# Mutating an antibody against a chitin-binding protein

The target was a chitin-binding protein from Amycolatopsis arida, possibly just one domain of it. The binder was an antibody Fv.

Target sequence: MKTRMAGLWQAAQRDNRFTMNVYDQALHGADYYLVYITRQGFDPTRQSLRWSDFELVEEVGRTAPANNTRIDVDAGTRTGRHIVYTIWQASHMDQSYYLCSDVTFSGRR

Starting heavy and light chains: VH: QVQLQQSGAELMKPGASVKISCKATGYDLYYYYTEWVKQRPGHGLEWIGEIKPTKGIINYNEKFKGKATFTADTSSNTAYMQLSSLTSEDSAVYYCARLVRFPGAFSSYWGQGTSVTVSS VL: DIKMTQSPSSMYASLGERVTITCKASQDIDGYVSWFQQKPGKSPKTLIYRTSNLNDGVPSRFSGSGSGQDYSLTISSLEYEDMGIYYCLQLYKPPYTFGSGTKLEIK

Predicted structure:
């Protein structure tokens, strides 16, 4: 499975507990969000991703339309380079958005 | 291969406490609600409560506050429920479960159940 | 607390028959309903989650529908292995509550 969308190749530095902002310009709202992070030991240089490479780390139910939705995420004890992958299911249509970013975790919680 | 493996059956005296374990394999229970459910003959299924370690969230059904206590040990990937001050009303099969709410790559799973019998 | 009113309490149906079991919530639960099958001596098995999504390994003859307060589970063509007790559960708001169950028996 390829899960990578267009995004930054350079990994952002993050503490293991961080807040993700989902920008919703069109005010779609969400039926839900699902946030996945690659398991520790994942090879971040691979082009091809599998669902077995990921752990679901956060889920958020229905949210009202807003330009910015903040999601608190806990990467646990992860260190080094990982992929954060988010599924956003829009409320008003059968449309899913996929957010993918490279992140380097410090190990600091 | 996701599995929830519960501890074995318990025969207990009134007034005692019992601790039921629920070991998860195939996923990290830190990130999921673990649900606890009671089943007695003739009483259907009752939700006892849930624990989600990542958020420090514990929700008890009011009926079971003071009766049930949830903990989790993420290093062993095991959730626990302790039942205190046991009475005959606590004789039941107890389940742990992971119940998904949203479409995704994941499924719901139930433990095999733990029978607790409180004598006399 | 949200009350889940499940009906019928029991039913008797023939092989190949279309079977429908309903649950009515005491308030809008935004589709957060799951359906379970339980056979004697076994743990429950999840069939459907969030109204209409099949759990892995569940035959396509099972389907779920509904919105707001009214939800149903349908078996399009009853098979012998479908005997058991069926429960709905709302997962909208704690305390989560089950329906009282529907015992499905085959003629």
């Amino acid at each position: 499975m390829k899960t990578r969308m267009a995004g930054l190749w350079q990994a952002a530095q993050r503490d293991n507990r961080f807040t993700m902002n989902v920008y919703d310009q069109a005010l779609h709202g969400a039926d839900y969000y699902l946030v996945y992070i690659t398991r520790q030991g994942f090879d971040p240089t691979r082009q091809s991703l599998r669902w077995s490479d990921f752990e679901l780390v956060e889920e958020v139910g229905r949210t009202a339309p807003a330009n910015n939705t903040r999601i608190d995420v806990d990467a646990g004890t992860r260190t080094g380079r990982h992929i954060v992958y988010t599924i956003w299911q829009a409320s008003h249509m059968d449309q899913s958005y996929y957010l993918c970013s490279d992140v380097t975790f410090s190990g600091r919680r | 291969q996701v599995q929830l493996q519960q501890s074995g059956a318990e025969l207990m005296k009134p007034g005692a406490s019992v601790k039921i374990s629920c070991k998860a394999t195939g996923y990290d229970l830190y990130y999921y609600y673990t649900e606890w459910v009671k089943q007695r003959p003739g009483h259907g299924l009752e939700w006892i409560g849930e624990i989600k370690p990542t958020k420090g969230i514990i929700n008890y059904n009011e009926k079971f506050k003071g009766k049930a206590t949830f903990t989790a040990d993420t290093s062993s990937n095991t959730a626990y429920m302790q039942l205190s001050s046991l009475t005959s009303e606590d004789s039941a099969v107890y389940y742990c479960a992971r119940l998904v709410r949203f479409p995704g790559a994941f499924s719901s799973y139930w433990g095999q159940g733990t029978s607790v019998t409180v004598s006399s | 607390d949200i009350k889940m009113t499940q009906s019928p309490s029991s039913m008797y149906a023939s092989l190949g028959e279309r079977v429908t079991i309903t649950c009515k919530a005491s308030q809008d639960i935004d589709g957060y309903v799951s359906w379970f099958q339980q056979k004697p001596g076994k743990s429950p098995k999840t069939l459907i989650y969030r109204t209409s999504n099949l759990n892995d390994g569940v035959p396509s003859r099972f389907s779920g529908s509904g919105s707001g307060q009214d939800y149903s589970l349908t078996i399009s063509s009853l098979e012998y292995e479908d005997m058991g007790i069926y429960y709905c559960l709302q997962l909208y708001k704690p305390p989560y509550t089950f329906g009282s169950g529907t015992k499905l028996e085959i003629k």

Numbering runs sequentially along each chain rather than following an antibody scheme. The site lay mostly on target strands, where acidic E55, E58, E59 and D74 mixed with hydrophobic Y32, L34, Y36 and L56. Nearby loops supplied R62, R78 and R109.

All structures and binding outcomes here were computed, not measured. Each variant was built on the best design so far, the incumbent, and compared with it.

## 1. Heavy D28R

The interaction between the target and the heavy D28R variant was predicted to benefit. In CDR-H1, the aspartate had made a backbone hydrogen bond with target E55. Arginine formed a salt bridge with that glutamate instead, which apparently outweighed having the positive target R78 nearby. This variant became the incumbent.

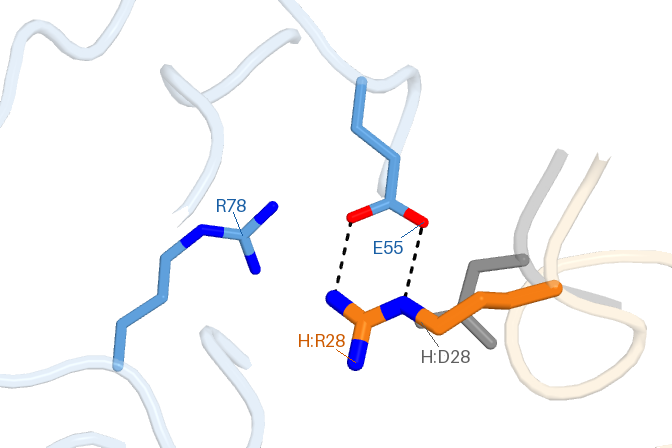
Heavy D28R beside target E55 and R78, with the old side chain gray, the new one orange and target residues blue. Here and below, any dashes link polar atoms that lie close in one sampled model; the text follows the consensus of the predictions, so the two can differ.

## 2. Heavy F102W + light R50E

Owing to heavy F102W + light R50E, the modelled complex weakened. Heavy F102, in CDR-H3, had nestled against target Y32, L34, E59 and G61; the bulkier tryptophan lost L34. In CDR-L2, light E50 removed a positive charge near target R62 but formed no salt bridge, only grazing target Y32. Either mutation could have been responsible, and neither was kept.

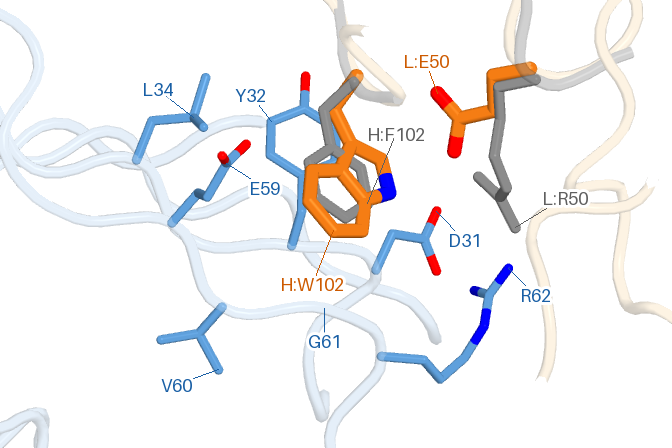
Heavy F102W + light R50E, with target residues including Y32, L34 and R62.

## 3. Heavy F102D + heavy F106L

Taken together, heavy F102D + heavy F106L appeared to disfavor predicted binding strongly, leaving no reliable bound structure. Aspartate put a charge where a ring had met hydrophobic side chains and acidic target E59, a likely mismatch. Heavy F106 had only brushed target L56 in the incumbent, though its share of the loss could not be separated.

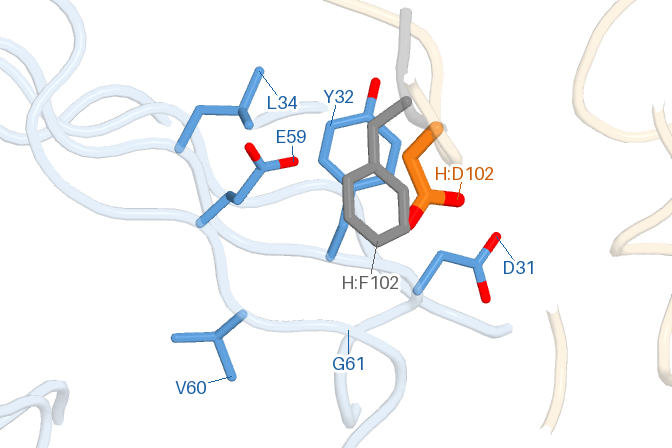
Heavy F102D laid onto the incumbent's pose, near target Y32, L34 and E59.

## 4. Heavy K55E + light Y32F

The predicted interaction with the heavy K55E + light Y32F variant suffered badly, and its placement was uncertain. Heavy K55, in CDR-H2, had made a salt bridge with target E58 and a hydrogen bond to the target D72 backbone. Glutamate would probably be repelled there. Light Y32 had just skimmed target D31, G61 and R62, making the charge reversal the likelier, though unproven, cause.

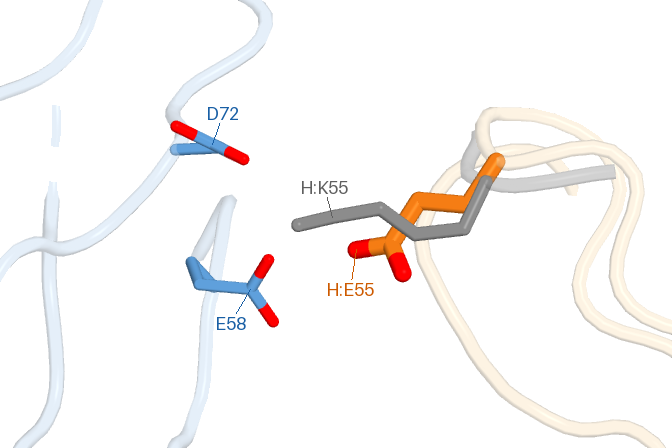
Heavy K55E laid onto the incumbent's pose, beside target E58 and D72.

## 5. Heavy Y31P

With heavy Y31P, the computed complex weakened sharply and could not be positioned reliably. This CDR-H1 tyrosine had rested against target E55 and V57 while hydrogen bonding to R78 and the backbone of D74 and G76. Proline offers neither the reach nor the hydroxyl, and it may also have distorted the loop.

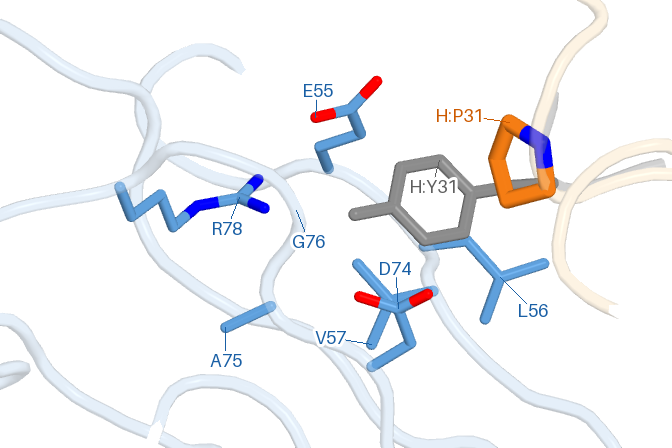
Heavy Y31P laid onto the incumbent's pose, among target residues including E55, V57, D74 and R78.

## 6. Light R50P

Taken on its own, light R50P was predicted to disfavor binding heavily, with no dependable binding geometry. The arginine's only notable feature had been its proximity to the similarly charged target R62, so lost contacts did not explain this. Proline's rigid backbone may have suited CDR-L2 poorly.

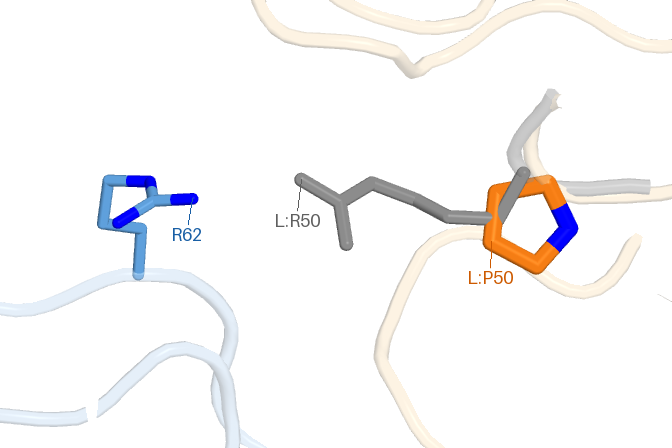
Light R50P laid onto the incumbent's pose, near target R62.

## 7. Heavy K55L

The modelled interaction between the target and the heavy K55L variant suffered. Leucine gave up the salt bridge to target E58 and the hydrogen bond to the D72 backbone, retaining only glancing contact with E58 and D74. This acidic patch seemed to need a positive charge more than a hydrophobic chain. The lysine stayed.

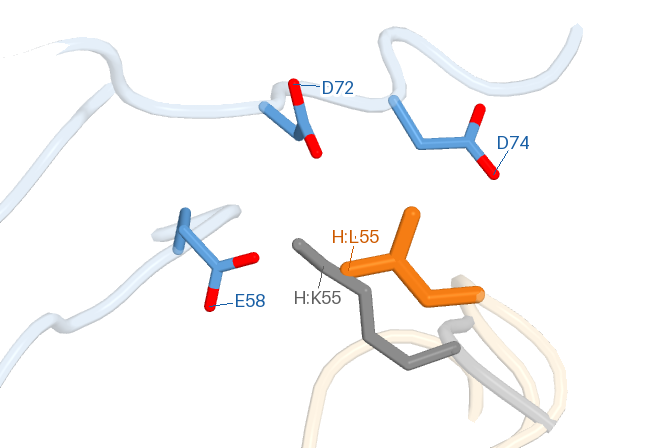
Heavy K55L beside target E58, D72 and D74.

## 8. Heavy F102V

Owing to heavy F102V, the predicted complex weakened. Valine still lay against target Y32 and E59 but no longer reached L34 or G61. Since the larger tryptophan had also lost L34, the fit probably depended on shape as well as hydrophobicity. The phenylalanine remained.

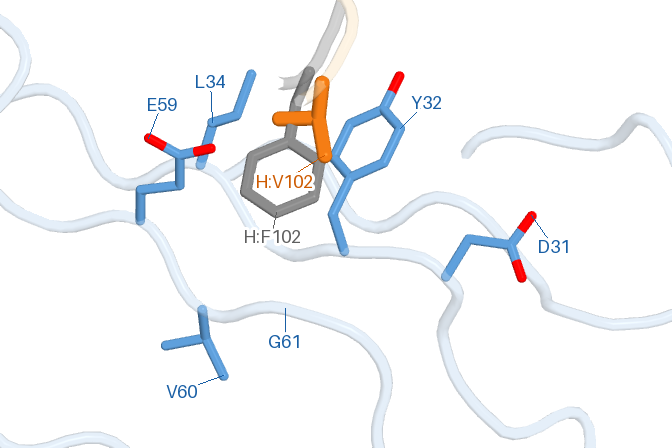
Heavy F102V, with target residues including Y32, L34, E59 and G61.

## 9. Heavy Y32W + light R50K

As a pair, heavy Y32W + light R50K appeared to favor binding in the prediction. Heavy W32, in CDR-H1, sat against target L56 as the tyrosine had, offering a broader ring. Light K50 made no persistent contact, perhaps easing repulsion from target R62. Elsewhere, heavy A105 gained a backbone hydrogen bond with target Y36, while heavy K55 lost its bond to target D72. Neither mutation could be credited alone, and both entered the new incumbent.

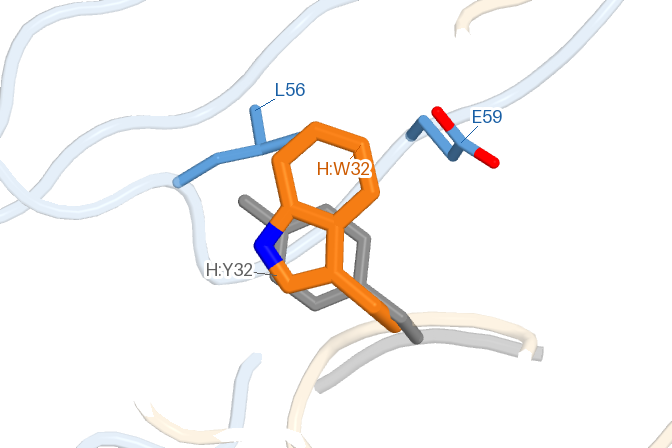
Heavy Y32W beside target L56 and E59.

## 10. Heavy K52R + heavy S107G

The interaction with the heavy K52R + heavy S107G variant was predicted to benefit. In CDR-H2, arginine kept the lysine's salt bridge to target E58 and added a hydrogen bond to the V57 backbone, as its branched, donor-rich tip allows. Heavy 107 had no lasting target contact either way, though glycine might have relaxed CDR-H3.

Heavy K55 regained its bond to target D72 and heavy A105 settled against target Y36, while heavy T54 lost a hydrogen bond to target D74. The mutations' contributions were inseparable, and both were carried forward.

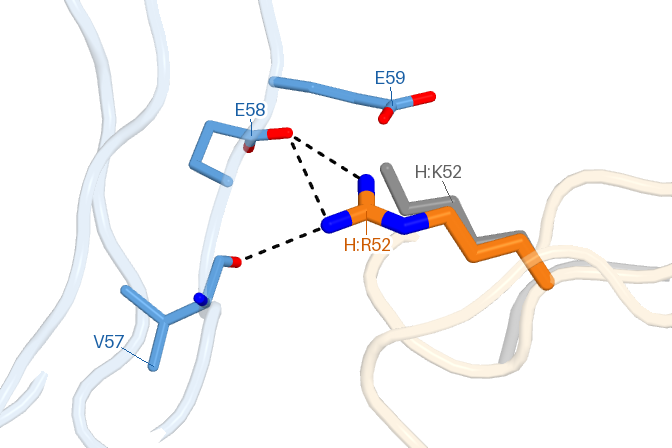
Heavy K52R beside target V57, E58 and E59.

## 11. Heavy W32Y + heavy A105S

With heavy W32Y + heavy A105S, the computed complex weakened. The restored tyrosine still met target L56. Heavy A105, in CDR-H3, had tucked against target Y36 and W51, but serine merely grazed L34, Y36, L56 and E59. The backbone hydrogen bond with target Y36 passed to heavy G104, and heavy P103 lost its bond with target Y32, suggesting that the loop had shifted. The incumbent stood.

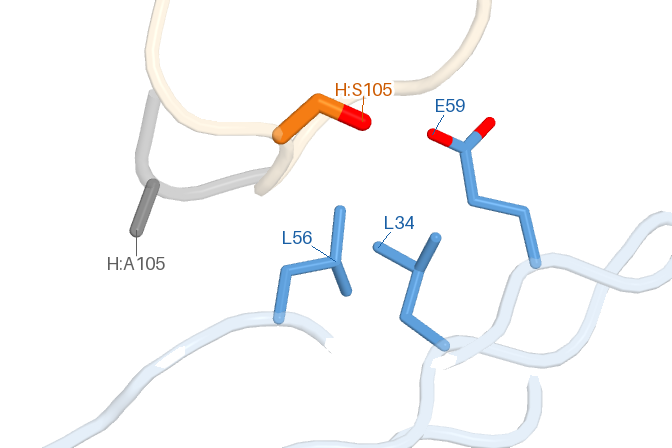
Heavy A105S near target L34, L56 and E59, with the incumbent laid onto the variant's pose.

## 12. Heavy A105S

Taken on its own, heavy A105S appeared to disfavor modelled binding. Serine stayed against target W51 but lost both the packing and the backbone hydrogen bond with Y36. Heavy P103 again lost its bond with target Y32, and heavy F106 came away from target L56. A hydroxyl probably suited this aromatic spot less well than a plain methyl, and could account for at least part of the previous variant's loss.

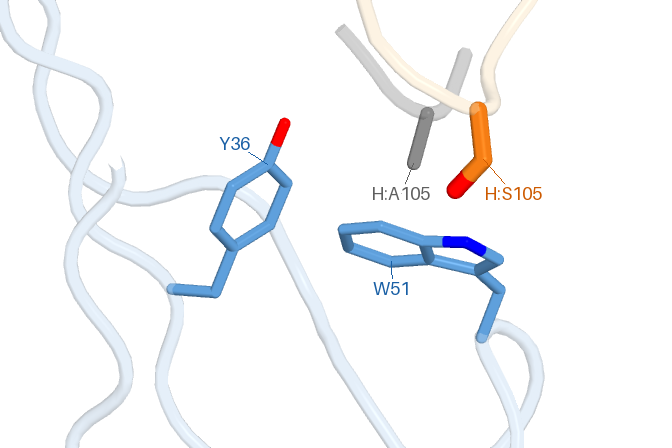
Heavy A105S beside target Y36 and W51.

## 13. Heavy R52K + heavy F106G

The predicted interaction between the target and the heavy R52K + heavy F106G variant suffered. Lysine preserved the salt bridge to target E58 but dropped the V57 backbone bond. Glycine removed a ring that had covered target Y36, E55 and L56. Heavy P103 and A105 also lost their backbone hydrogen bonds, and new ones from heavy T54 and G104 apparently did not compensate. Both mutations plausibly contributed, and both were discarded.

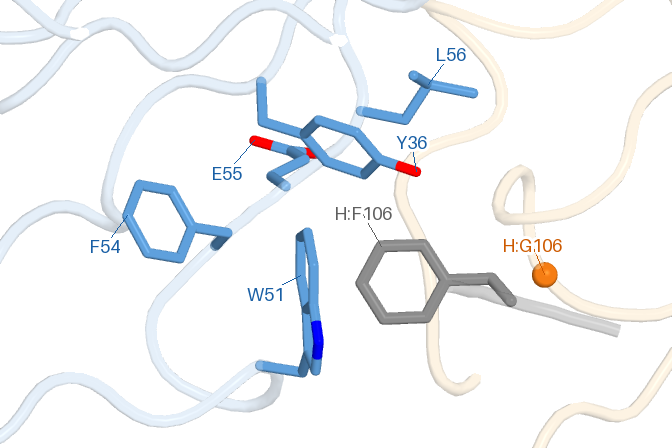
Heavy F106G, with target residues including Y36, E55 and L56.

## 14. Heavy R52W + heavy A105S

Owing to heavy R52W + heavy A105S, the modelled complex weakened severely and had no trustworthy arrangement. Tryptophan could not replace the arginine's salt bridge to target E58, and serine had already disturbed the contact with target Y36. Because heavy A105S alone had cost less, the bulky, neutral ring likely deepened the loss.

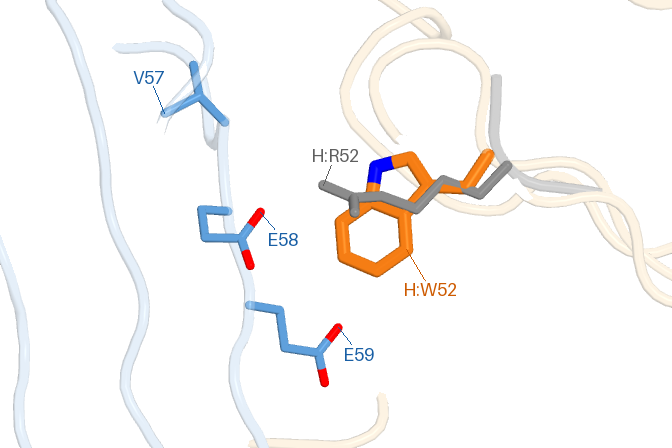
Heavy R52W beside target V57, E58 and E59.

## 15. Heavy R52Y + heavy K55R

Taken together, heavy R52Y + heavy K55R were predicted to disfavor binding strongly, again without a credible docked structure. Both original residues had formed salt bridges with target E58. Heavy R55 kept its charge while heavy Y52 did not, casting suspicion on the tyrosine, although neither mutation was tested alone.

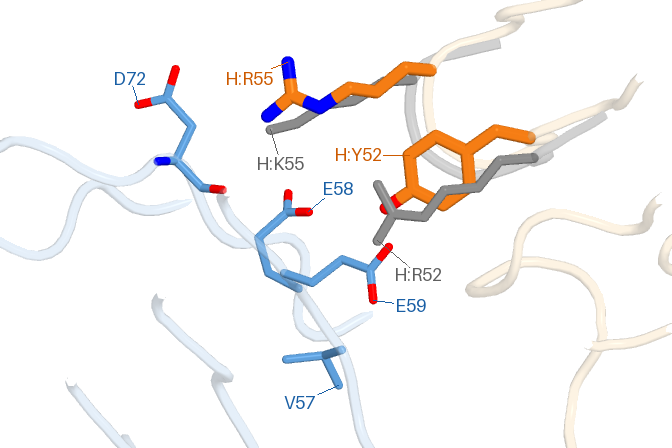
Heavy R52Y + heavy K55R laid onto the incumbent's pose, near target V57, E58, E59 and D72.

## 16. Light T51A

The computed interaction between the target and the light T51A variant was essentially unaffected. Neither threonine nor alanine at this CDR-L2 position engaged the target consistently, so there was probably little to gain or lose. The incumbent was retained.

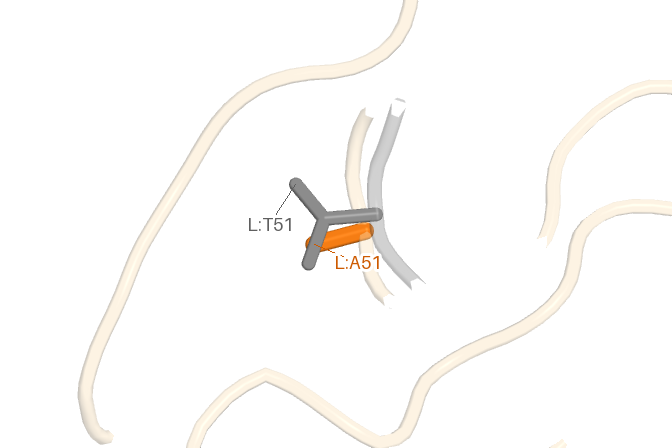
Light T51A, with no target residue close enough to be drawn.

## The final design

The best design was variant 10, carrying heavy D28R + heavy Y32W + heavy K52R + heavy S107G + light R50K. It was predicted to bind far better than the starting antibody, with a confidently modelled interface.

Final heavy and light chains: VH: QVQLQQSGAELMKPGASVKISCKATGYRLYYWYTEWVKQRPGHGLEWIGEIRPTKGIINYNEKFKGKATFTADTSSNTAYMQLSSLTSEDSAVYYCARLVRFPGAFGSYWGQGTSVTVSS VL: DIKMTQSPSSMYASLGERVTITCKASQDIDGYVSWFQQKPGKSPKTLIYKTSNLNDGVPSRFSGSGSGQDYSLTISSLEYEDMGIYYCLQLYKPPYTFGSGTKLEIK

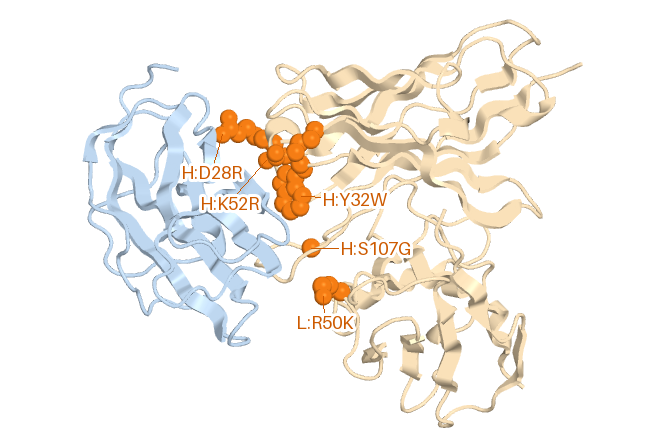
The final complex, with the target pale blue, the binder pale orange and the side chains that differ from the start as orange spheres.

## What this target wants from a binder

The predictions favored positive side chains facing the target's glutamates: heavy R28 at E55, and heavy R52 and K55 at E58. They also favored heavy Y31, whose ring and hydroxyl combined packing with hydrogen bonding. Heavy Y30, bonded to target D74 and R109, and light D30, paired with target R62, persisted but were never varied.

Across the hydrophobic surface, the preferred design placed heavy F102 against target Y32 and L34, small nonpolar heavy A105 against Y36 and W51, and aromatic heavy W32 and F106 against L56. Heavy W32, R52 and G107 and light K50 all arrived in pairs, so their individual worth remained uncertain.

The predictions argued against losing the positive charge at heavy 52 or 55, replacing the phenylalanine at heavy 102, putting serine at heavy 105, and introducing proline at heavy 31 or light 50.